# A Nanobody Against a Carrier Domain, Edit by Edit

The target is a carrier domain-containing protein from Drancourtella sp. An12, possibly a single domain of it.

Target sequence: MVFMTVQEAKEDIIQSIIKITETEAEVTENTEVVHGLGLASMEVFMLLGELEDIYGIDLSPKMVEHVKTVGELCNIIIDRLRG

Starting nanobody sequence: QVQLVESGGGLVQAGGSLRLSCAASGRTSSIKATGWFRQAQGKEREFVATIMWITGRTYYTNSVKGRFTISRDDATNTVYLQMNSLKPEDTAIYYCAAEVRFIIGVISGTSKYDYWGQGTQVTVSS

Predicted starting complex, target first:
């Protein structure tokens, strides 16, 4: 059997974030979503909407209100994908 | 909806090479992964290879590693399977499959793939 690991799924999500934001910054799990990606407040909401569309999930404000890093955002998305 | 059309199948001598193409049309921006499966007469459909569209990460079944290469062309929404060092055991109908839901877990499972092509026959003579 051939598996996608959770870490490989995180790498996919990080690449999606890079493509959506068009950032030139290095992006890792420790990158801060706002500061590290260079996003204005409105751009954060747009990023979340694009991720919802790409992954077919709901990312309500309540689910992400405490998210600070890309890794934390990835974990929420992965949790929504797995159920 | 996504439609997949395979091409490039045929008869080839053992040790030879063949390149399969999978052209996608429709809502192609929704595709997350494209893979190849094969089914030999009297056997179950088995996983061959998959490529993730965002990262380009590839996955292969062990029996084809080093011989088969999956690749993609974003401009034409086409995925290729380059098959080298072909063996009679590679004889099968080859199916292209696309995932539009991002499902974490078993890459080799048919349930990961939402759309399938009609298949193309590959026959490797000894």
């Amino acid at each position: 059997m051939v598996f996608m690991t959770v870490q490989e799924a995180k790498e996919d999500i990080i690449q999606s974030i890079i493509k959506i934001t068009e950032t030139e910054a290095e992006v890792t799990e420790n990158t801060e979503v706002v500061h590290g990606l260079g996003l204005a407040s409105m751009e954060v909401f747009m990023l979340l909407g694009e991720l919802e569309d790409i992954y077919g999930i709901d990312l309500s404000p309540k689910m992400v209100e405490h998210v600070k890093t890309v890794g934390e955002l990835c974990n929420i998305i992965i949790d929504r994908l797995r159920g | 909806q996504v439609q997949l059309v395979e091409s490039g199948g045929g008869l080839v001598q053992a040790g030879g090479s063949l390149r399969l193409s999978c052209a996608a049309s429709g809502r192609t921006s929704s595709i997350k992964a494209t893979g190849w499966f094969r089914q030999a007469q009297g056997k179950e459909r088995e996983f061959v290879a998959t490529i993730m569209w965002i990262t380009g990460r590839t996955y292969y079944t062990n029996s084809v590693k080093g011989r088969f290469t999956i690749s993609r062309d974003d401009a034409t929404n086409t995925v290729y399977l380059q098959m080298n060092s072909l063996k009679p055991e590679d004889t099968a109908i080859y199916y292209c499959a696309a995932e539009v839901r991002f499902i974490i877990g078993v890459i080799s499972g048919t349930s990961k793939y939402d759309y399938w092509g009609q298949g193309t026959q590959v026959t490797v003579s000894s």

Nothing here was measured at the bench: the structures and the binding outcomes alike are computed predictions.

## 1. Tyr59Ile + Ser108Thr

Under Tyr59Ile + Ser108Thr, binding to the target is predicted to be much worse, so the starting design remains the template. Residues are numbered straight along each chain, not by an antibody scheme. In the template, the binder's Tyr59, in CDR2, packs against the target's Val2, Met4 and Glu8 and hydrogen-bonds to Glu8. Ser108, in CDR3, packs on Val2 and bonds to its backbone through both its side chain and its own backbone. The edited design has no reliably modelled placement, so its new contacts cannot be read. One likely cost is that isoleucine has no polar group with which to replace tyrosine's bond to Glu8. The two edits' shares cannot be separated.

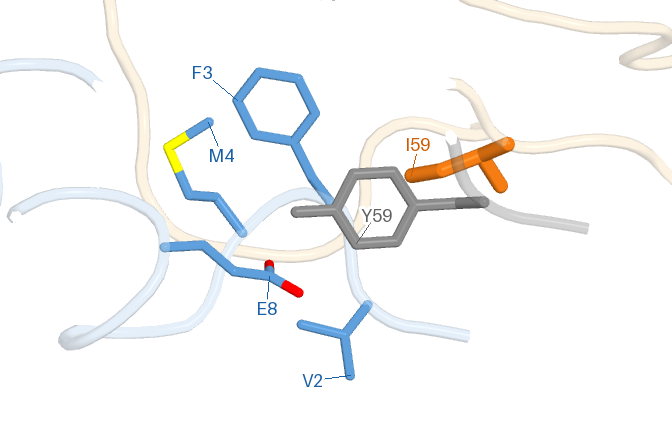
Tyr59Ile near the target's Val2, Phe3, Met4 and Glu8, with the old side chain in gray, the new one in orange and the target's residues in blue. Only one of the repeated predictions is pictured each time, with dashes for its possible hydrogen bonds; only those that persist from model to model count as bonds in the text.

## 2. Met52Arg

The Met52Arg variant is predicted to gain affinity for the target, and it becomes the new template. Position 52 is in CDR2. Methionine there packs on the target's Met4; arginine keeps that packing and adds a salt bridge to the target's Asp12. A positive charge facing an acidic residue plausibly accounts for the gain. The rest of the interface shifts a little: Tyr59 now also packs on the target's Phe3, while the backbone hydrogen bonds from the binder's Ile54 to Lys19 and from Ser108 to the backbone of Val2 disappear.

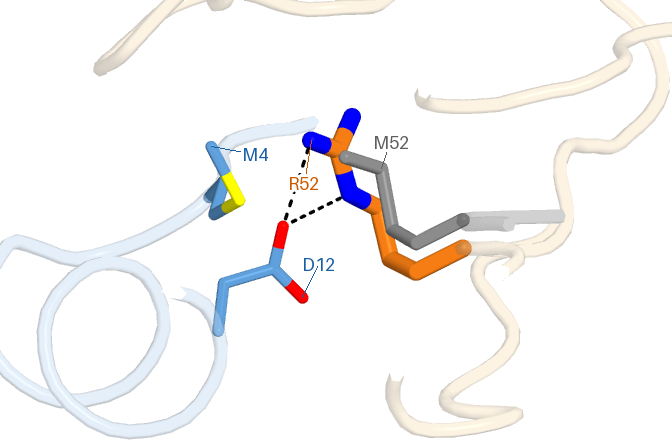
Met52Arg beside the target's Met4 and Asp12.

## 3. Arg52Leu

Put simply, Arg52Leu is predicted to make this binder stick to the target much less tightly, and the template keeps its arginine. Leucine still packs on the target's Met4 but, being uncharged, cannot form the salt bridge to Asp12. That loss probably contributes. Other contacts move in both directions. The two backbone hydrogen bonds lost in the previous design return, while Lys32 in CDR1 loses its bond to the backbone of the target's Ile54, Tyr59 loses Phe3, and Phe102 in CDR3 loses Ala9.

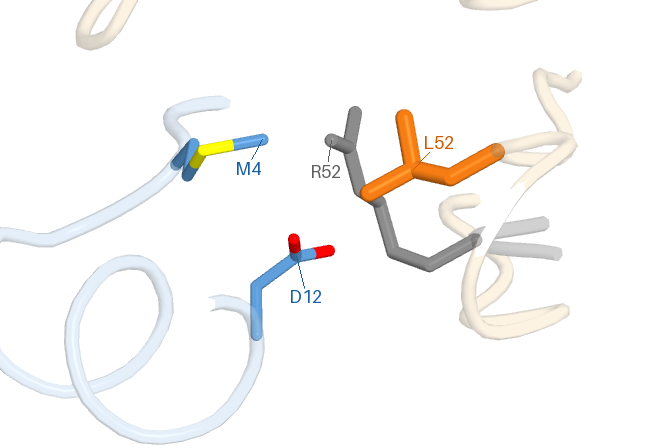
Arg52Leu beside the target's Met4 and Asp12.

## 4. Arg52Lys + Ile54Leu

Under Arg52Lys + Ile54Leu, binding to the target is predicted to be much worse, and the template stands. Both positions are in CDR2. In the template, Arg52 packs on the target's Met4 and pairs with Asp12, while the binder's Ile54 packs along Asp12, Gln15 and Lys19. Both replacements look conservative: lysine keeps the positive charge and leucine keeps the greasy character. Yet the model finds no dependable placement for the edited design. There are no new contacts to explain the drop, and nothing shows which edit matters more.

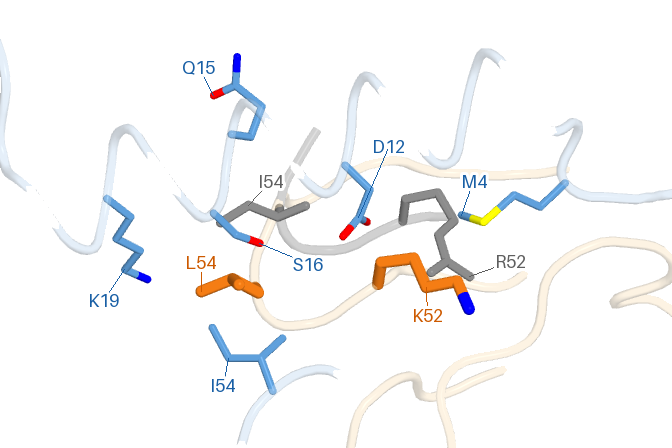
Arg52Lys and Ile54Leu near the target's Met4, Asp12, Gln15, Ser16, Lys19 and Ile54.

## 5. Lys32Ala + Ile54Asn

The Lys32Ala + Ile54Asn variant is predicted to lose affinity for the target, and the template does not change. Lys32, in CDR1, packs on the target's Ile54 and hydrogen-bonds to its backbone; alanine makes no lasting contact in its place. At the binder's position 54, asparagine looks busier than isoleucine: it bonds to Asp12, Ser16 and Lys19 and still packs on Asp12 and Gln15. Elsewhere, Arg52 loses its salt bridge to Asp12, Thr55 its packing on Gln15, and Tyr59 its packing on Phe3. Alanine's short, nonpolar side chain cannot replace lysine's hydrogen bond, which may be part of the cost. The extra polar contacts evidently do not make up the difference.

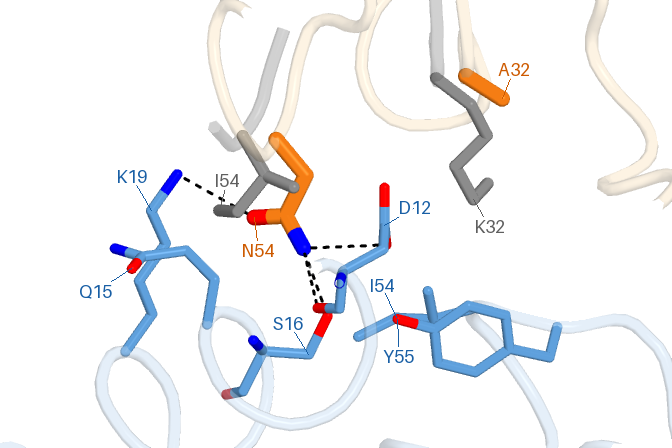
Lys32Ala and Ile54Asn near the target's Asp12, Gln15, Ser16, Lys19, Ile54 and Tyr55.

## 6. Ile104Leu + Lys112Asn

Put simply, Ile104Leu + Lys112Asn is predicted to make this binder stick to the target more tightly, and this pair is carried forward in the new template. Both residues are in CDR3. Ile104 packs on the target's Ala9, Ile78 and Leu81; leucine, equally greasy, is modelled against Arg82 instead. Position 112 makes no steady contact with the target before or after. Several contacts vanish as well: Lys32's bond to the backbone of the target's Ile54, Arg52's salt bridge to Asp12, and Tyr59's packing on Phe3. The contact list therefore does not explain the gain, and the two edits cannot be credited separately.

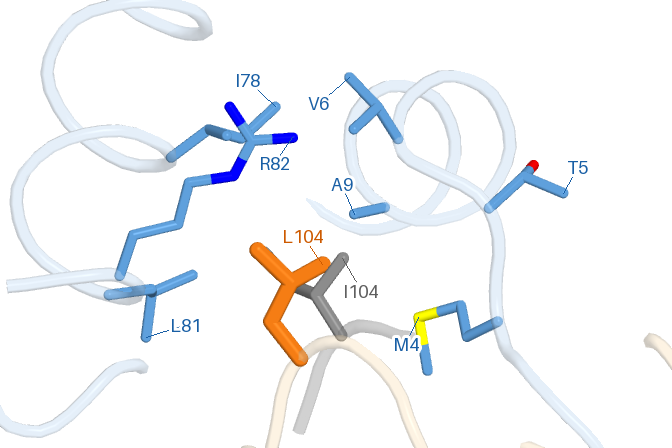
Ile104Leu near the target's Met4, Thr5, Val6, Ala9, Ile78, Leu81 and Arg82.

## 7. Phe102Trp + Ile107Val

Under Phe102Trp + Ile107Val, binding to the target is predicted to be better, and both edits enter the template. They sit in CDR3. Phe102 packs on the target's Met4, Ala9, Asp12, Tyr55 and Leu81. Tryptophan keeps all five contacts and adds a hydrogen bond to Asp12. At position 107, valine retains the backbone-to-backbone bond with Val2 and the packing on Val2 and Met4, but gives up Phe3. A plausible reason for the gain is that tryptophan stays broad and aromatic while bringing a polar group that phenylalanine lacks. Valine's own effect is not isolated.

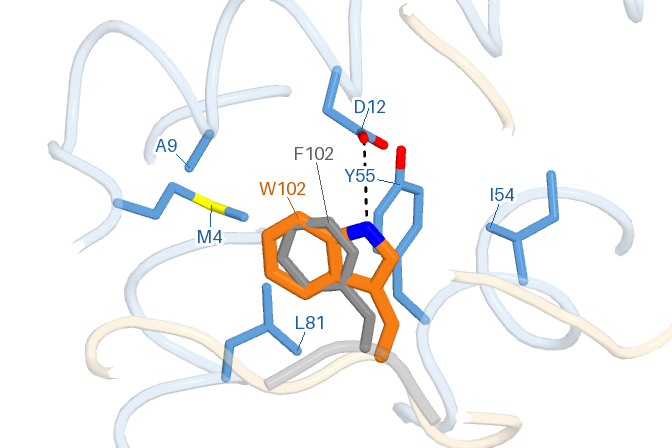
Phe102Trp among the target's Met4, Ala9, Asp12, Ile54, Tyr55 and Leu81.

## 8. Ser108Gly

The Ser108Gly variant is predicted to lose much of its affinity for the target, so serine stays in the template. In CDR3, Ser108 packs on the target's Val2, and its side chain hydrogen-bonds to that residue's backbone. Glycine has no side chain to do either, and only a trace of contact with Val2 remains. With a single edit made, the loss of this small polar group is the likeliest reason. Arg52 regains its salt bridge to Asp12 here, but that does not rescue the design.

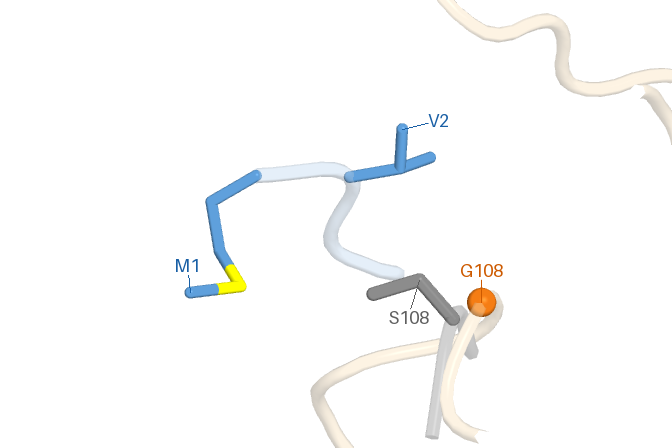
Ser108Gly beside the target's Met1 and Val2.

## 9. Leu104Gly + Gly105Thr

Put simply, Leu104Gly + Gly105Thr is predicted to make this binder stick to the target much less tightly, and the template is retained. In these neighbouring CDR3 positions, Leu104 packs on the target's Leu81, and Gly105 forms a backbone-to-backbone bond with Met4. Glycine at 104 leaves almost no contact with Leu81. Threonine at 105 keeps the Met4 bond and adds one to Arg82. Nearby, Trp102 gains packing on Ile13 but loses its hydrogen bond to Asp12, while Arg52 recovers its salt bridge there. Removing a greasy side chain from beside Leu81 is a reasonable partial explanation, though threonine's share is unknown.

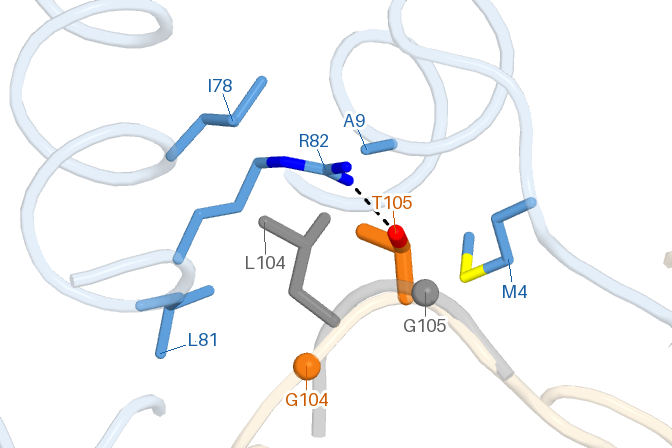
Leu104Gly and Gly105Thr near the target's Met4, Ala9, Ile78, Leu81 and Arg82.

## 10. Tyr59Gln + Ser108Gly

Under Tyr59Gln + Ser108Gly, binding to the target is predicted to be much worse, leaving the template as it is. Tyr59 packs on the target's Val2, Met4 and Glu8 and hydrogen-bonds to Glu8; Ser108 packs on Val2 and bonds to its backbone. The edited design cannot be placed with confidence. Ser108Gly is already predicted to be costly alone, probably because glycine lacks a side chain, so this result says little about glutamine. It is polar, like tyrosine's hydroxyl, but has no aromatic ring.

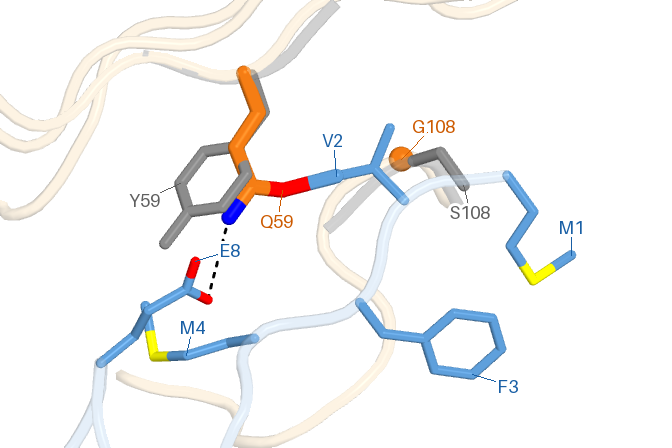
Tyr59Gln and Ser108Gly near the target's Met1, Val2, Phe3, Met4 and Glu8.

## 11. Ile54Ser + Trp102Arg

The Ile54Ser + Trp102Arg variant is predicted to lose much of its affinity for the target, and the template is kept. The binder's Ile54 packs on Asp12 and Gln15. Trp102 covers Met4, Ala9, Asp12, Tyr55 and Leu81 and hydrogen-bonds to Asp12. No trustworthy arrangement emerges for the edited design. Arginine could in principle suit Asp12's charge, but it lacks the aromatic surface that tryptophan offers the greasy neighbours, which may be why it fares badly. Serine's contribution remains tangled with it.

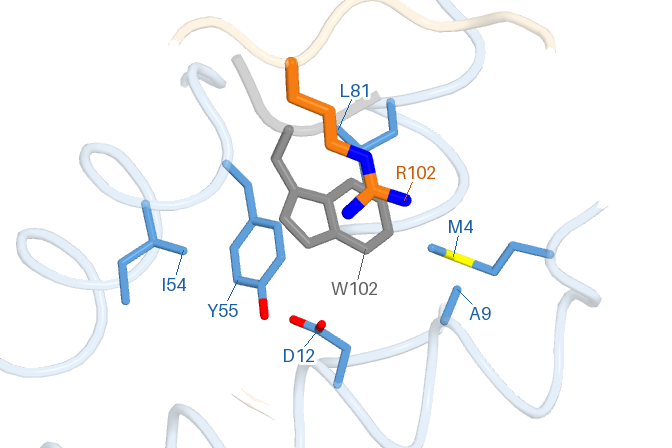
Trp102Arg, laid onto the earlier design's pose, near the target's Met4, Ala9, Asp12, Ile54, Tyr55 and Leu81.

## 12. Ile54Arg + Val107Ile

Put simply, Ile54Arg + Val107Ile is predicted to make this binder stick to the target much less tightly, so neither edit is adopted. The binder's Ile54 packs on Asp12 and Gln15, while Val107 packs on Val2 and Met4 and holds Val2 through a backbone bond. The altered interface is not modelled confidently. Isoleucine at 107 was part of earlier templates, so it is not foreign to this site. Arginine at 54 puts a positive charge in the neighbourhood of the target's Lys19, a possible source of repulsion. The pairing still prevents a firm assignment.

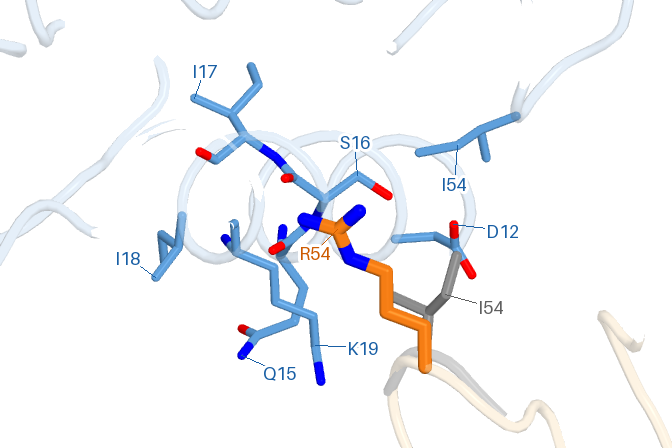
Ile54Arg, laid onto the earlier design's pose, near the target's Asp12, Gln15, Ser16, Ile17, Ile18, Lys19 and Ile54.

## 13. Thr55His

Under Thr55His, binding to the target is predicted to be worse, and threonine remains in the template. Thr55, in CDR2, packs on the target's Asp12 and Gln15, and histidine touches the same two residues. The one listed change is next door, where the binder's Ile54 no longer packs on Asp12. Histidine is bulkier than threonine, and that extra size may disturb its neighbour.

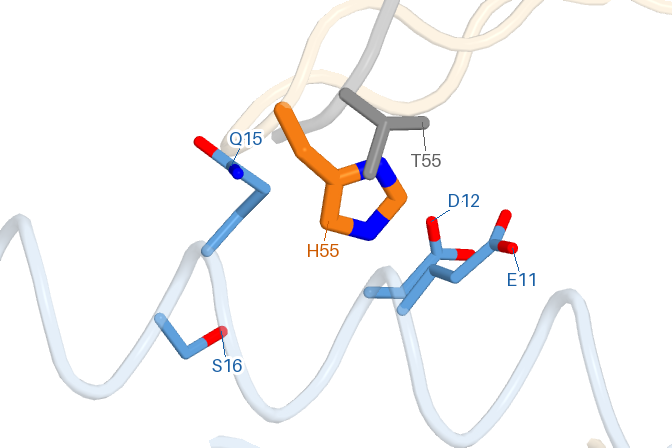
Thr55His near the target's Glu11, Asp12, Gln15 and Ser16.

## 14. Arg57Asp + Tyr59His

The Arg57Asp + Tyr59His variant is predicted to lose much of its affinity for the target, and the template survives unaltered. In CDR2, Arg57 packs on Glu8 and forms salt bridges with Glu8 and Glu11. Tyr59 also reaches Glu8, by packing and a hydrogen bond, and packs on Val2 and Met4. The edited design has no dependable pose. Aspartate would set a negative charge against two others, so repulsion in place of attraction is a likely factor. Histidine's separate effect is unknown.

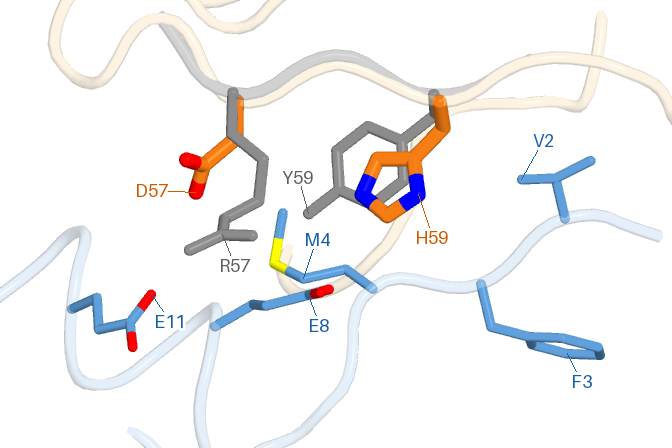
Arg57Asp and Tyr59His, laid onto the earlier design's pose, near the target's Val2, Phe3, Met4, Glu8 and Glu11.

## 15. Thr55Tyr

Put simply, Thr55Tyr is predicted to make this binder stick to the target less tightly, so the template keeps Thr55. Tyrosine packs on Glu11 and Gln15, where threonine packs on Asp12 and Gln15. The binder's Ile54 also loses Asp12, though its backbone gains a hydrogen bond to Lys19. The framework residue Arg72 now lies close to Lys19, bringing two positive charges together. Tyrosine's greater size is a plausible cause of this rearrangement, as histidine's may be at the same position.

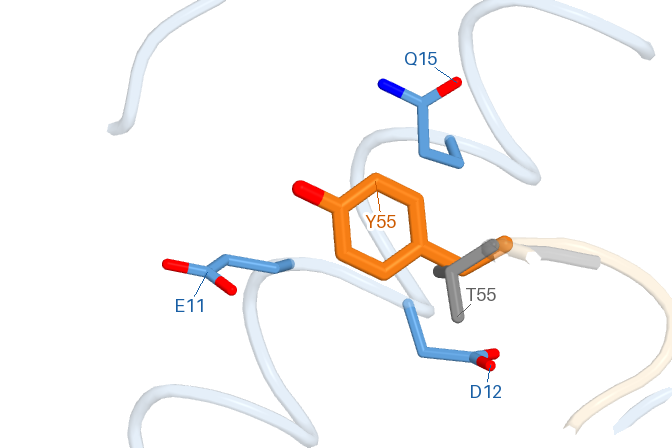
Thr55Tyr near the target's Glu11, Asp12 and Gln15.

## 16. Tyr59Trp + Ile103Gln

Under Tyr59Trp + Ile103Gln, binding to the target is predicted to be worse, and the template is unchanged. Tryptophan at 59 keeps tyrosine's packing on Val2, Met4 and Glu8 and its hydrogen bond to Glu8, and adds a bond to the backbone of Phe3. Position 103, in CDR3, has no steady contact with the target either way. The only listed loss is the binder's Ile54 packing on Asp12. These contacts do not account for the decline, nor do they show which edit drives it.

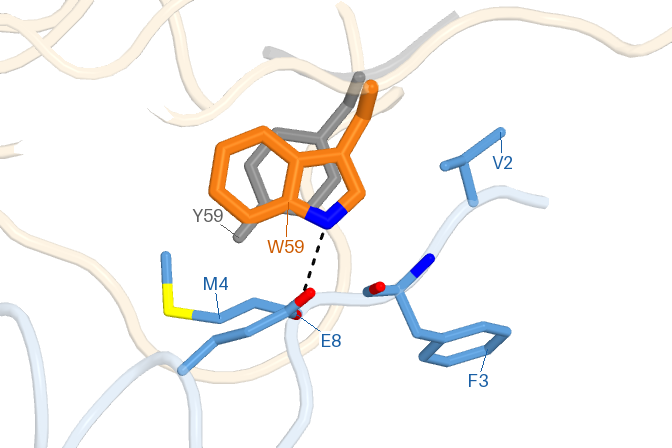
Tyr59Trp near the target's Val2, Phe3, Met4 and Glu8.

## The final design

The best design overall is the template set by Phe102Trp + Ile107Val. Relative to the start it carries Met52Arg, Phe102Trp, Ile104Leu, Ile107Val and Lys112Asn, and it is predicted to bind far better.

Final nanobody sequence: QVQLVESGGGLVQAGGSLRLSCAASGRTSSIKATGWFRQAQGKEREFVATIRWITGRTYYTNSVKGRFTISRDDATNTVYLQMNSLKPEDTAIYYCAAEVRWILGVVSGTSNYDYWGQGTQVTVSS

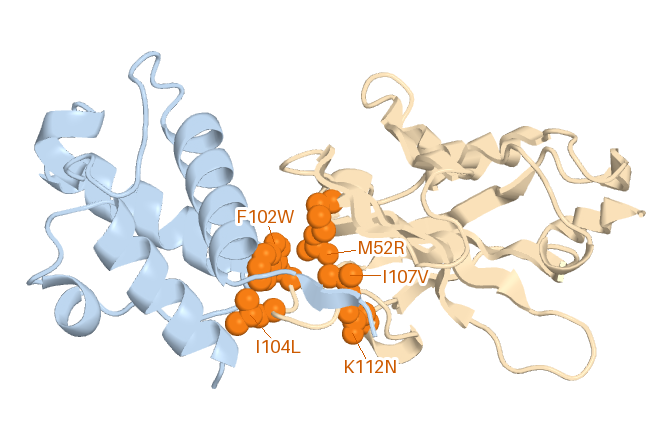
The whole final complex, with the target in pale blue, the binder in pale orange and the side chains that differ from the start as orange spheres.

## What this target wants from a binder

The predictions favor a binder that holds the target's first strand while covering the neighbouring helices. Along the strand, Ser108 is the clearest anchor: a small side chain that can hydrogen-bond to Val2's backbone is favored, and glycine alone is costly. Position 107 accepts valine or isoleucine in good templates, both preserving the backbone bond to Val2. Tyr59 joins the strand to Glu8 through an aromatic, polar side chain; isoleucine, glutamine, histidine and tryptophan all appear in weaker designs, but always beside another edit.

Acidic Glu8, Glu11 and Asp12 favor positive partners. Arginine is preferred to methionine or leucine at 52, although its modelled salt bridge comes and goes and is absent from the final design. Arg57 suits the two glutamates, and a negative charge there is best avoided.

Around Met4, Ala9 and Leu81, the predictions favor broad aromatic Trp102 and greasy Leu104, with the caution that their gains and losses all come from paired edits. Keeping Ile54 is also prudent: leucine, asparagine, serine and arginine each appear in worse designs, again never alone. At 55, compact threonine is favored over histidine and tyrosine, both tested singly. Finally, a longer contact list is no guarantee: several weaker designs gain bonds, and one improved design loses them.